# Reading a mixed greasy and charged protein surface through one minibinder's mutants

The awkward thing about this site is that it asks for two kinds of chemistry at once. The target is the T9SS C-terminal target domain-containing protein from Chryseotalea sanaruensis. Its strands present greasy side chains (L40, V44, V68, I70, I72, F80), but charged and polar residues sit among and around them: K38, H42, K51, Q52, E58, E78, Q82 and H84. A binder has to cover the greasy part without stranding its own polar groups or setting like charges against each other.

Everything below, structures and binding outcomes alike, comes from computation; nothing was measured in a lab.

The target sequence: MTNARSLQITPDCDQFNVKVTVDQNNKVVLEVTGLKGKQLLHLVGNKGFAKQNISEEELNNLGKGSYVLIVIDQKGSENFCQKHVDFTIN

The binder is a 93-residue minibinder, and this is where it began: PSIEEIAEELIKLLKELDEAVEKYGSDSKEAKKAREKLFKAIEEVVKRPESIGDEIMRELKRRVRKRGLILENVPLVEVVYQRKRRERNAALQ

Co-folded model of the target and the binder:
Amino acid sequence: MTNARSLQITPDCDQFNVKVTVDQNNKVVLEVTGLKGKQLLHLVGNKGFAKQNISEEELNNLGKGSYVLIVIDQKGSENFCQKHVDFTIN
Amino acid sequence: PSIEEIAEELIKLLKELDEAVEKYGSDSKEAKKAREKLFKAIEEVVKRPESIGDEIMRELKRRVRKRGLILENVPLVEVVYQRKRRERNAALQ
Repeated sequence: MTNARSLQITPDCDQFNVKVTVDQNNKVVLEVTGLKGKQLLHLVGNKGFAKQNISEEELNNLGKGSYVLIVIDQKGSENFCQKHVDFTIN
Repeated sequence: PSIEEIAEELIKLLKELDEAVEKYGSDSKEAKKAREKLFKAIEEVVKRPESIGDEIMRELKRRVRKRGLILENVPLVEVVYQRKRRERNAALQ
């Protein structure tokens, strides 16, 4: 007989969806659905470039390169969902 | 160092990065230094065999979940690890 009261249930992330598109003018369009908590955005690029808490305005001022946008729905201390989306600015 | 020790070092560095960003801002000298230390530690993980590096990442996440830690930059570690792993693999061709 074992009681593991400290264990946390993995959050349901099925409704959390992220789409990133880059149009012909290099405008980055971020579409997030199913967000339930705090949205966090982190960006990783080439040569050690990284920025935490990047804004959507900053996404539209990026130089040429390959990037990964990390989109997080933070619903609580142990309760979050995440998606990683690759995109390129030419 | 063991998988467990490396996971604990990554947790320490993640806490330092979260604190630096909170106190001084993401673009501060302090946050940049904390991020560089973290990335250097991730690079050391990438030098290990891929199965070991992957196990370190799993152990990191297991410890974070078990202790209920709020570390906003765990996803950053995952992305940077995979990106550096790809870069290393491409360089060996």

In that starting model, the binder's helix 4 lay over the strands, with V79 against V44, V68, I70 and H84. Helix 2 and the loop around S26 and D27 met the A50–Q52 stretch, and the loop before helix 4 reached L40, H42 and S77. Each mutant below is compared with the parent sequence, meaning the best design up to that point.

## Helix 3's far side and helix 2 at A50

The first mutant carried E55K, on helix 3. Binding with E55K was predicted to hold, at about the parent's level. Neither the glutamate nor the lysine had a steady target contact, so this charge reversal had little to act on directly. Elsewhere, F39 lost its packing against the target's G48. The parent sequence stayed as it was.

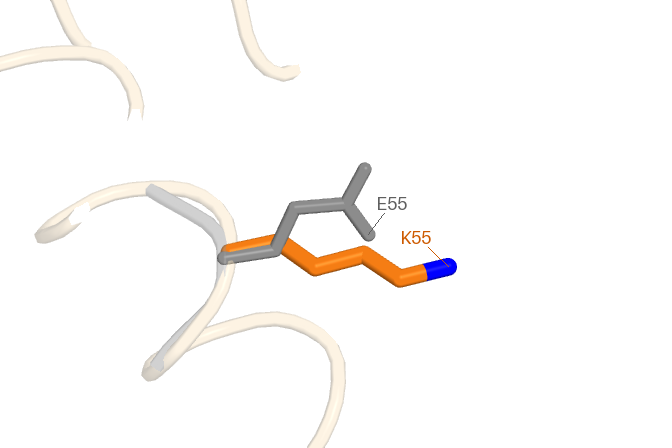
E55K on helix 3, with the old side chain in gray and the new one in orange; no target residue, which would be blue, is close enough to be drawn. Here and below, any dashes link polar atoms that lie close in one sampled model; only those that persist from model to model count as bonds in the text.

Next came R35Y, on helix 2. With R35Y, the affinity of the binder for the target was predicted to fall. R35 had packed against A50 and hydrogen-bonded to Q52, whereas the model could not place Y35 with any confidence. A bulky aromatic ring probably suits this small, polar patch poorly. The edit was dropped.

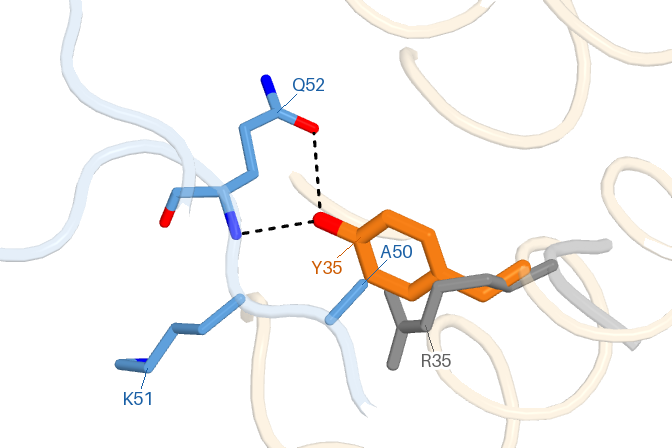
R35Y beside the target's A50, K51 and Q52.

The next mutant combined R35Q + V79Y. Following R35Q + V79Y, the complex was predicted to show improved binding. Q35 kept the packing on A50 but not the hydrogen bond to Q52. On helix 4, Y79 covered the same four residues as the valine had: V44, V68, I70 and H84. A larger aromatic side chain may cover that greasy patch more fully, but the pair was tested together, so neither edit can claim the gain. V21 and S26 also picked up packing on Q52, while V80 lost V44. Both edits went into the parent sequence.

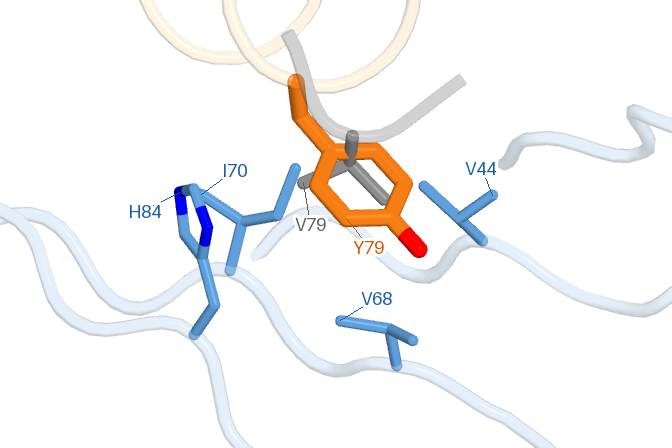
V79Y against the target's V44, V68, I70 and H84.

## The loop before helix 4, and the P75 turn

Q35S + I70E + P75V changed three contact residues at once. Binding with this trio was predicted to worsen badly. In the parent, Q35 packed on A50, I70 on S77, and P75 on I72 and F80. None of the three replacements settled into a confident position. Putting a charge in place of greasy I70 is a plausible problem, but the mutant can't say how the damage was shared. The parent was kept.

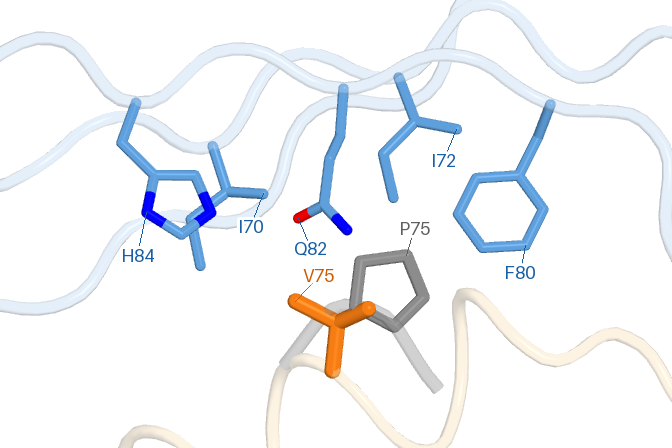
P75V near the target's I70, I72, F80, Q82 and H84.

P75M then tested the start of helix 4 alone. With P75M, the affinity of the binder for the target was predicted to fall by a wide margin. The proline's packing on I72 and F80 gave way to a methionine with no dependable placement. Both residues are greasy, so polarity isn't the issue; the likelier culprit is swapping a compact, rigid side chain for a long, flexible one. The edit was not kept.

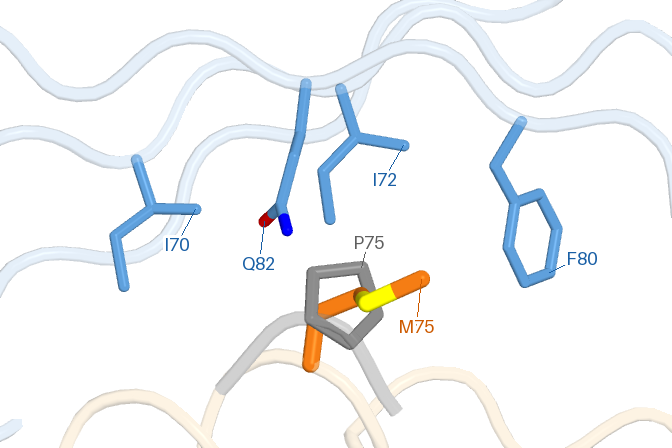
P75M near the target's I70, I72, F80 and Q82.

Q35G went back to helix 2. Following Q35G, the complex was predicted to show impaired binding. Glycine has no side chain to offer, and the packing on A50 shrank to a faint touch on Q52. Neighbors shifted as well: V21 and S26 moved their packing to N53, and S26 lost its hydrogen bond to the backbone of Q52. The parent sequence kept its glutamine.

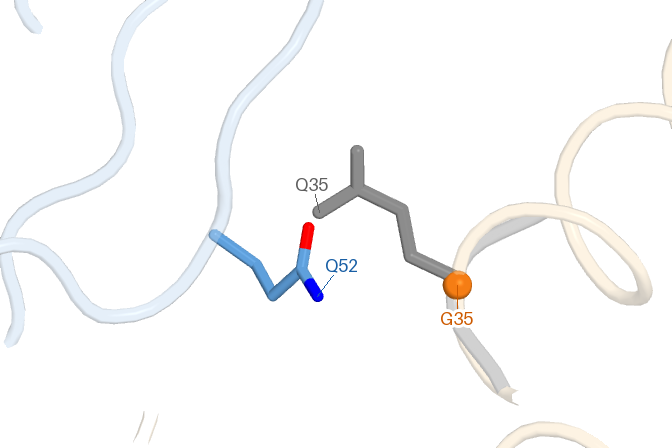
Q35G near the target's Q52, with the old binder laid onto the new pose.

I70S altered the loop just before helix 4. Binding with I70S was predicted to worsen sharply. I70 had packed on S77; the serine only grazed Q74 and S77. Losing greasy bulk is the simplest reading, and a new backbone hydrogen bond from G68 to S77 did not make up for it. L17 also lost its packing on Q52, and S26 its packing on K51. I70 stayed.

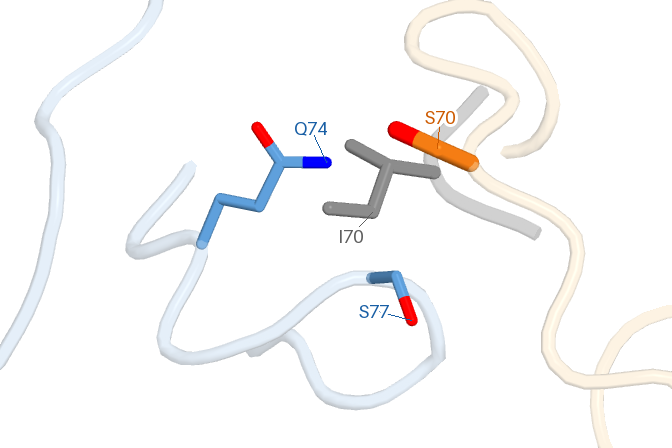
I70S near the target's Q74 and S77.

G68D + V74F + P75V spanned the same loop and the start of helix 4. With this trio, the affinity of the binder for the target was predicted to fall steeply. D68 gained a hydrogen bond to S77 but sat near E78, an acid beside an acid. F74 lost the valine's packing on F80. V75, by contrast, still packed on I72 and F80. The like charge and the lost packing are both reasonable suspects, but the edits weren't separated. None was carried forward.

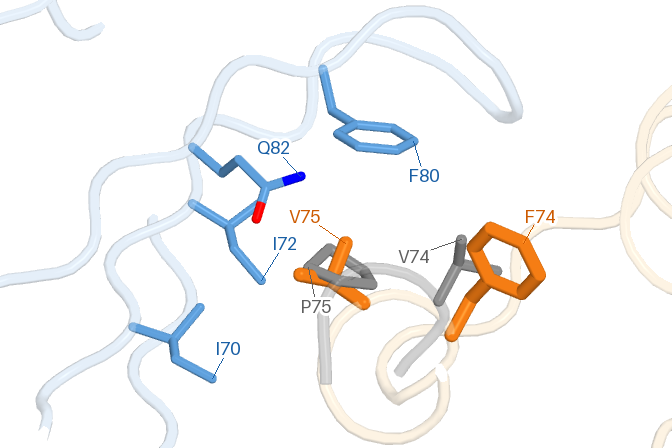
P75V and V74F near the target's I70, I72, F80 and Q82.

## Helix 4 on the strands, and N73 at H42

Y79W exchanged one large aromatic for another. Following Y79W, the complex was predicted to show essentially unchanged binding. Tryptophan packed on the same V44, V68, I70 and H84, which suggests that the patch accepts either ring. With nothing gained, the parent sequence kept Y79.

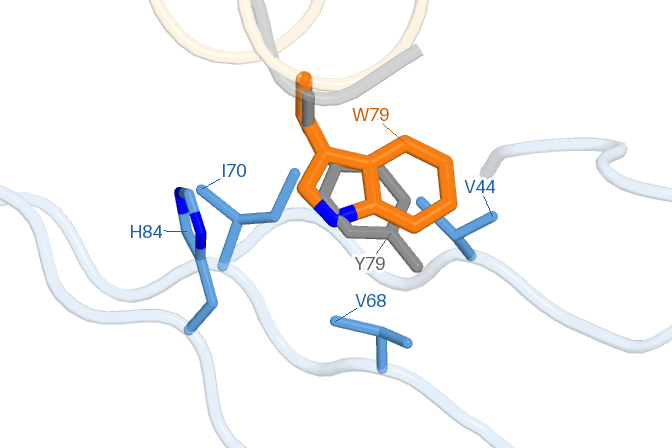
Y79W against the target's V44, V68, I70 and H84.

N73Q lengthened a side chain in the loop by one carbon. Binding with N73Q was predicted to worsen. On paper the contacts looked no poorer: the hydrogen bond to H42 survived, and Q73 added packing on Q52. The contacts don't explain the drop, so a longer contact list shouldn't be mistaken for a better fit. N73 stayed.

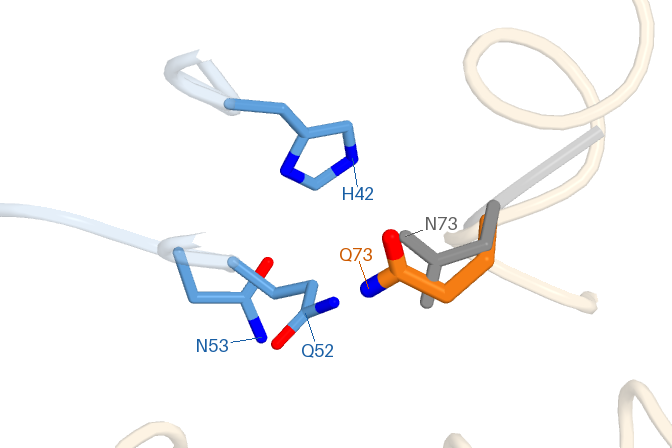
N73Q near the target's H42, Q52 and N53.

## Helix 1 over Q52

L17I kept the side chain greasy but changed its shape. With L17I, the affinity of the binder for the target was predicted to fall. Isoleucine still packed on Q52, as leucine had, but nearby S26 lost its packing on K51 and Q52 along with its hydrogen bond to the backbone of Q52. The branched shape may fit less well here. The edit was left out.

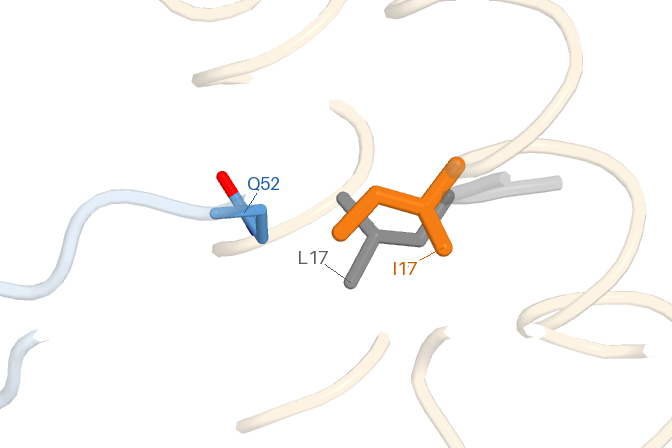
L17I near the target's Q52.

L17R + Q35I changed helices 1 and 2 together. Following L17R + Q35I, the complex was predicted to show severely impaired binding. Neither new side chain had a confident position, so the packing of L17 on Q52 and of Q35 on A50 both went. The pair swapped a greasy residue for a charged one and a polar residue for a greasy one, which may be a double mismatch, though the shares can't be split. The parent was unchanged.

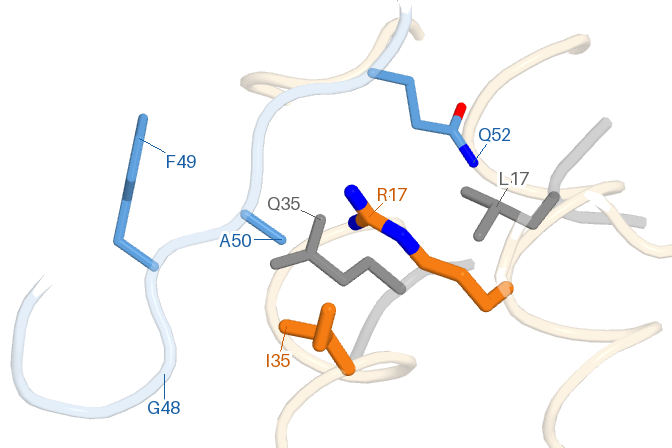
Q35I and L17R near the target's G48, F49, A50 and Q52.

## Helix 3 at S77 and E78, with another look at helix 2

V64I added one carbon on helix 3. Binding with V64I was predicted to improve. V64 had only brushed S77, whereas I64 packed on E78 and its backbone hydrogen-bonded to S77. The slightly larger side chain probably fills space that valine left open. I64 joined the parent sequence.

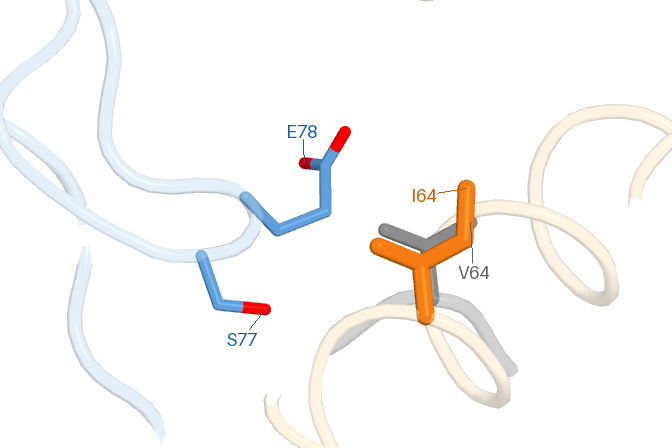
V64I near the target's S77 and E78.

Q35M put a greasy side chain of similar length on helix 2. With Q35M, the affinity of the binder for the target was predicted to fall by a large amount. Methionine packed on both A50 and Q52, but it could not replace glutamine's hydrogen bond to the backbone of A50. That loss of polarity is a fair explanation. L17 and S26 also let go of contacts with Q52 and K51. Q35 remained.

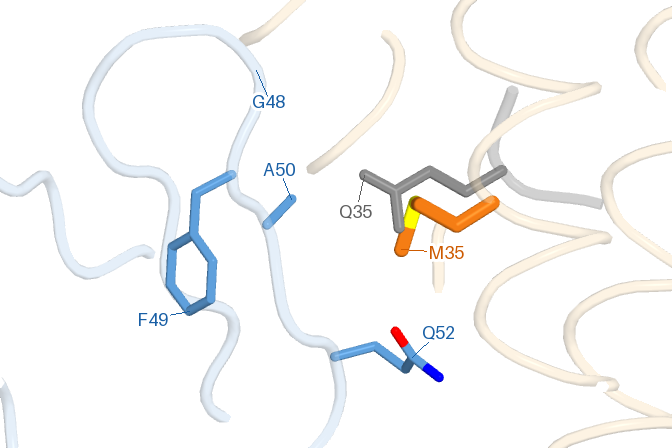
Q35M near the target's G48, F49, A50 and Q52.

K61R + P75V paired a helix 3 edit with one at the start of helix 4. Following K61R + P75V, the complex was predicted to show much weaker binding. R61 formed a salt bridge with E78, where K61 had packed, and V75 kept its packing on I72 and F80. The visible losses lay elsewhere: I64's backbone hydrogen bond to S77, V74's packing on F80, and S26's on Q52. Contacts at the edited positions don't account for so large a drop. Neither edit was kept.

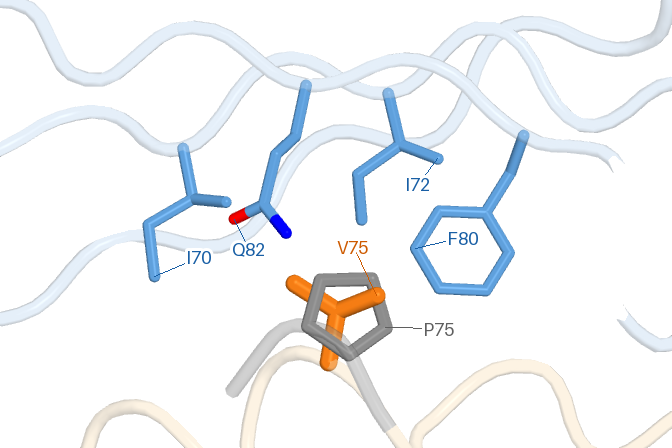
P75V near the target's I70, I72, F80 and Q82.

## The loops at K51 and K38

S26Y + E72K changed two loops. Binding with S26Y + E72K was predicted to worsen greatly. Y26 packed on K51, I54 and E58 and hydrogen-bonded to E58, but S26's contacts with Q52 were gone, as was D27's salt bridge with K51. E72 had formed a salt bridge with K38; K72 set a positive charge near that lysine, while still packing on L40 and keeping its backbone hydrogen bond to H42. Charge repulsion is a likely contributor, but the two edits can't be separated. The parent sequence stood.

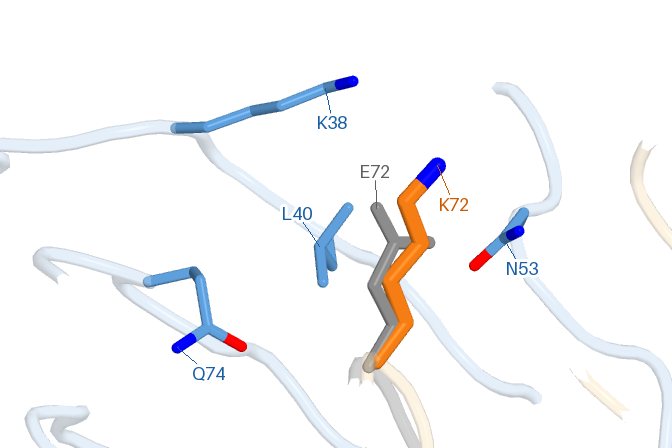
E72K near the target's K38, L40, N53 and Q74.

## Positions away from the contact surface

E55K returned, now in a parent carrying Q35, I64 and Y79. With E55K, the affinity of the binder for the target was predicted to rise this time. Residue 55 still had no steady target contact, and the only listed change was L76 losing its packing on A50. The contacts don't explain the gain. K55 was carried forward.

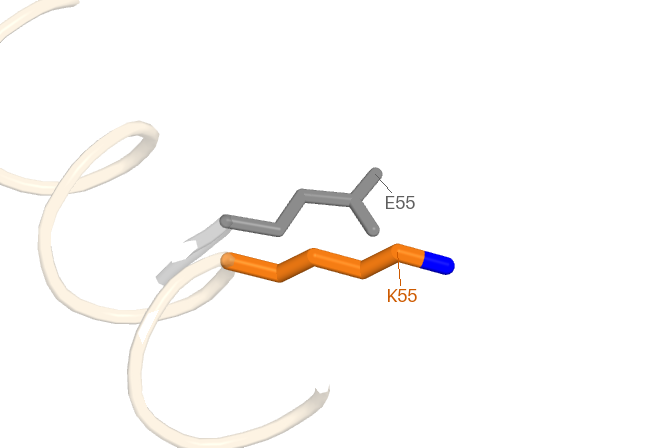
E55K on helix 3; no target residue is close enough to be drawn.

L14I + K33E + K84M altered helices 1, 2 and 4. Following this trio, the complex was predicted to show improved binding. None of these positions had a steady target contact before or after. Elsewhere, V21 gained packing on N53, Q35 a hydrogen bond to the backbone of G48, and E72 one to N53. Those shifts may matter, but no single edit can be credited. All three were kept.

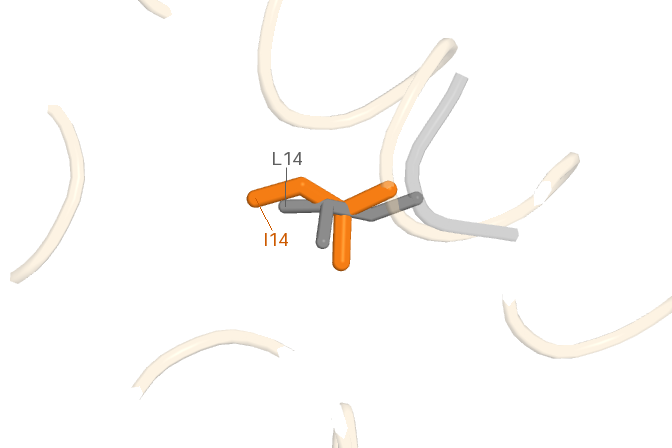
L14I on helix 1; no target residue is close enough to be drawn.

## The complete interface

That last mutant was the best design overall, and its predicted binding was far better than the starting design's. It combines L14I, K33E, R35Q, E55K, V64I, V79Y and K84M: PSIEEIAEELIKLIKELDEAVEKYGSDSKEAKEAQEKLFKAIEEVVKRPESIGDKIMRELKRRIRKRGLILENVPLVEYVYQRMRRERNAALQ

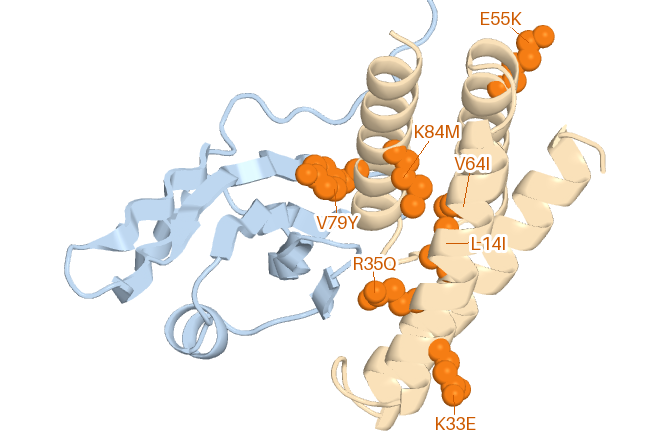
The whole final complex, with the target in pale blue, the binder in pale orange, and the side chains that differ from the start as orange spheres.

## What this target wants from a binder

The predictions favor a large aromatic at binder position 79, over the target's V44, V68, I70 and H84; tyrosine and tryptophan came out about even. Next to it, P75 on I72 and F80 looks hard to replace. Methionine alone was costly, and valine appeared only in mutants that fell badly, always with other edits.

Position 70 favors a greasy side chain near S77, since serine alone was much worse. Position 64 favors isoleucine over valine. Position 17 favors leucine, with isoleucine weaker and arginine poor in a combined test.

At position 35, near A50 and Q52, glutamine is the best-supported choice: long enough to pack and polar enough to hydrogen-bond. Tyrosine, glycine and methionine each lowered predicted binding on their own. N73 at H42 is also better left alone, even though glutamine kept its hydrogen bond.

For charge, the models favor an acid at 72 facing K38 and an acid at 27 facing K51. A lysine at 72, or an acid at 68 near E78, is best avoided, with some doubt because each was tested only alongside other edits. Finally, residues off the interface deserve a retest when the parent changes: E55K was neutral in one background and favorable in another, for reasons the contacts don't show.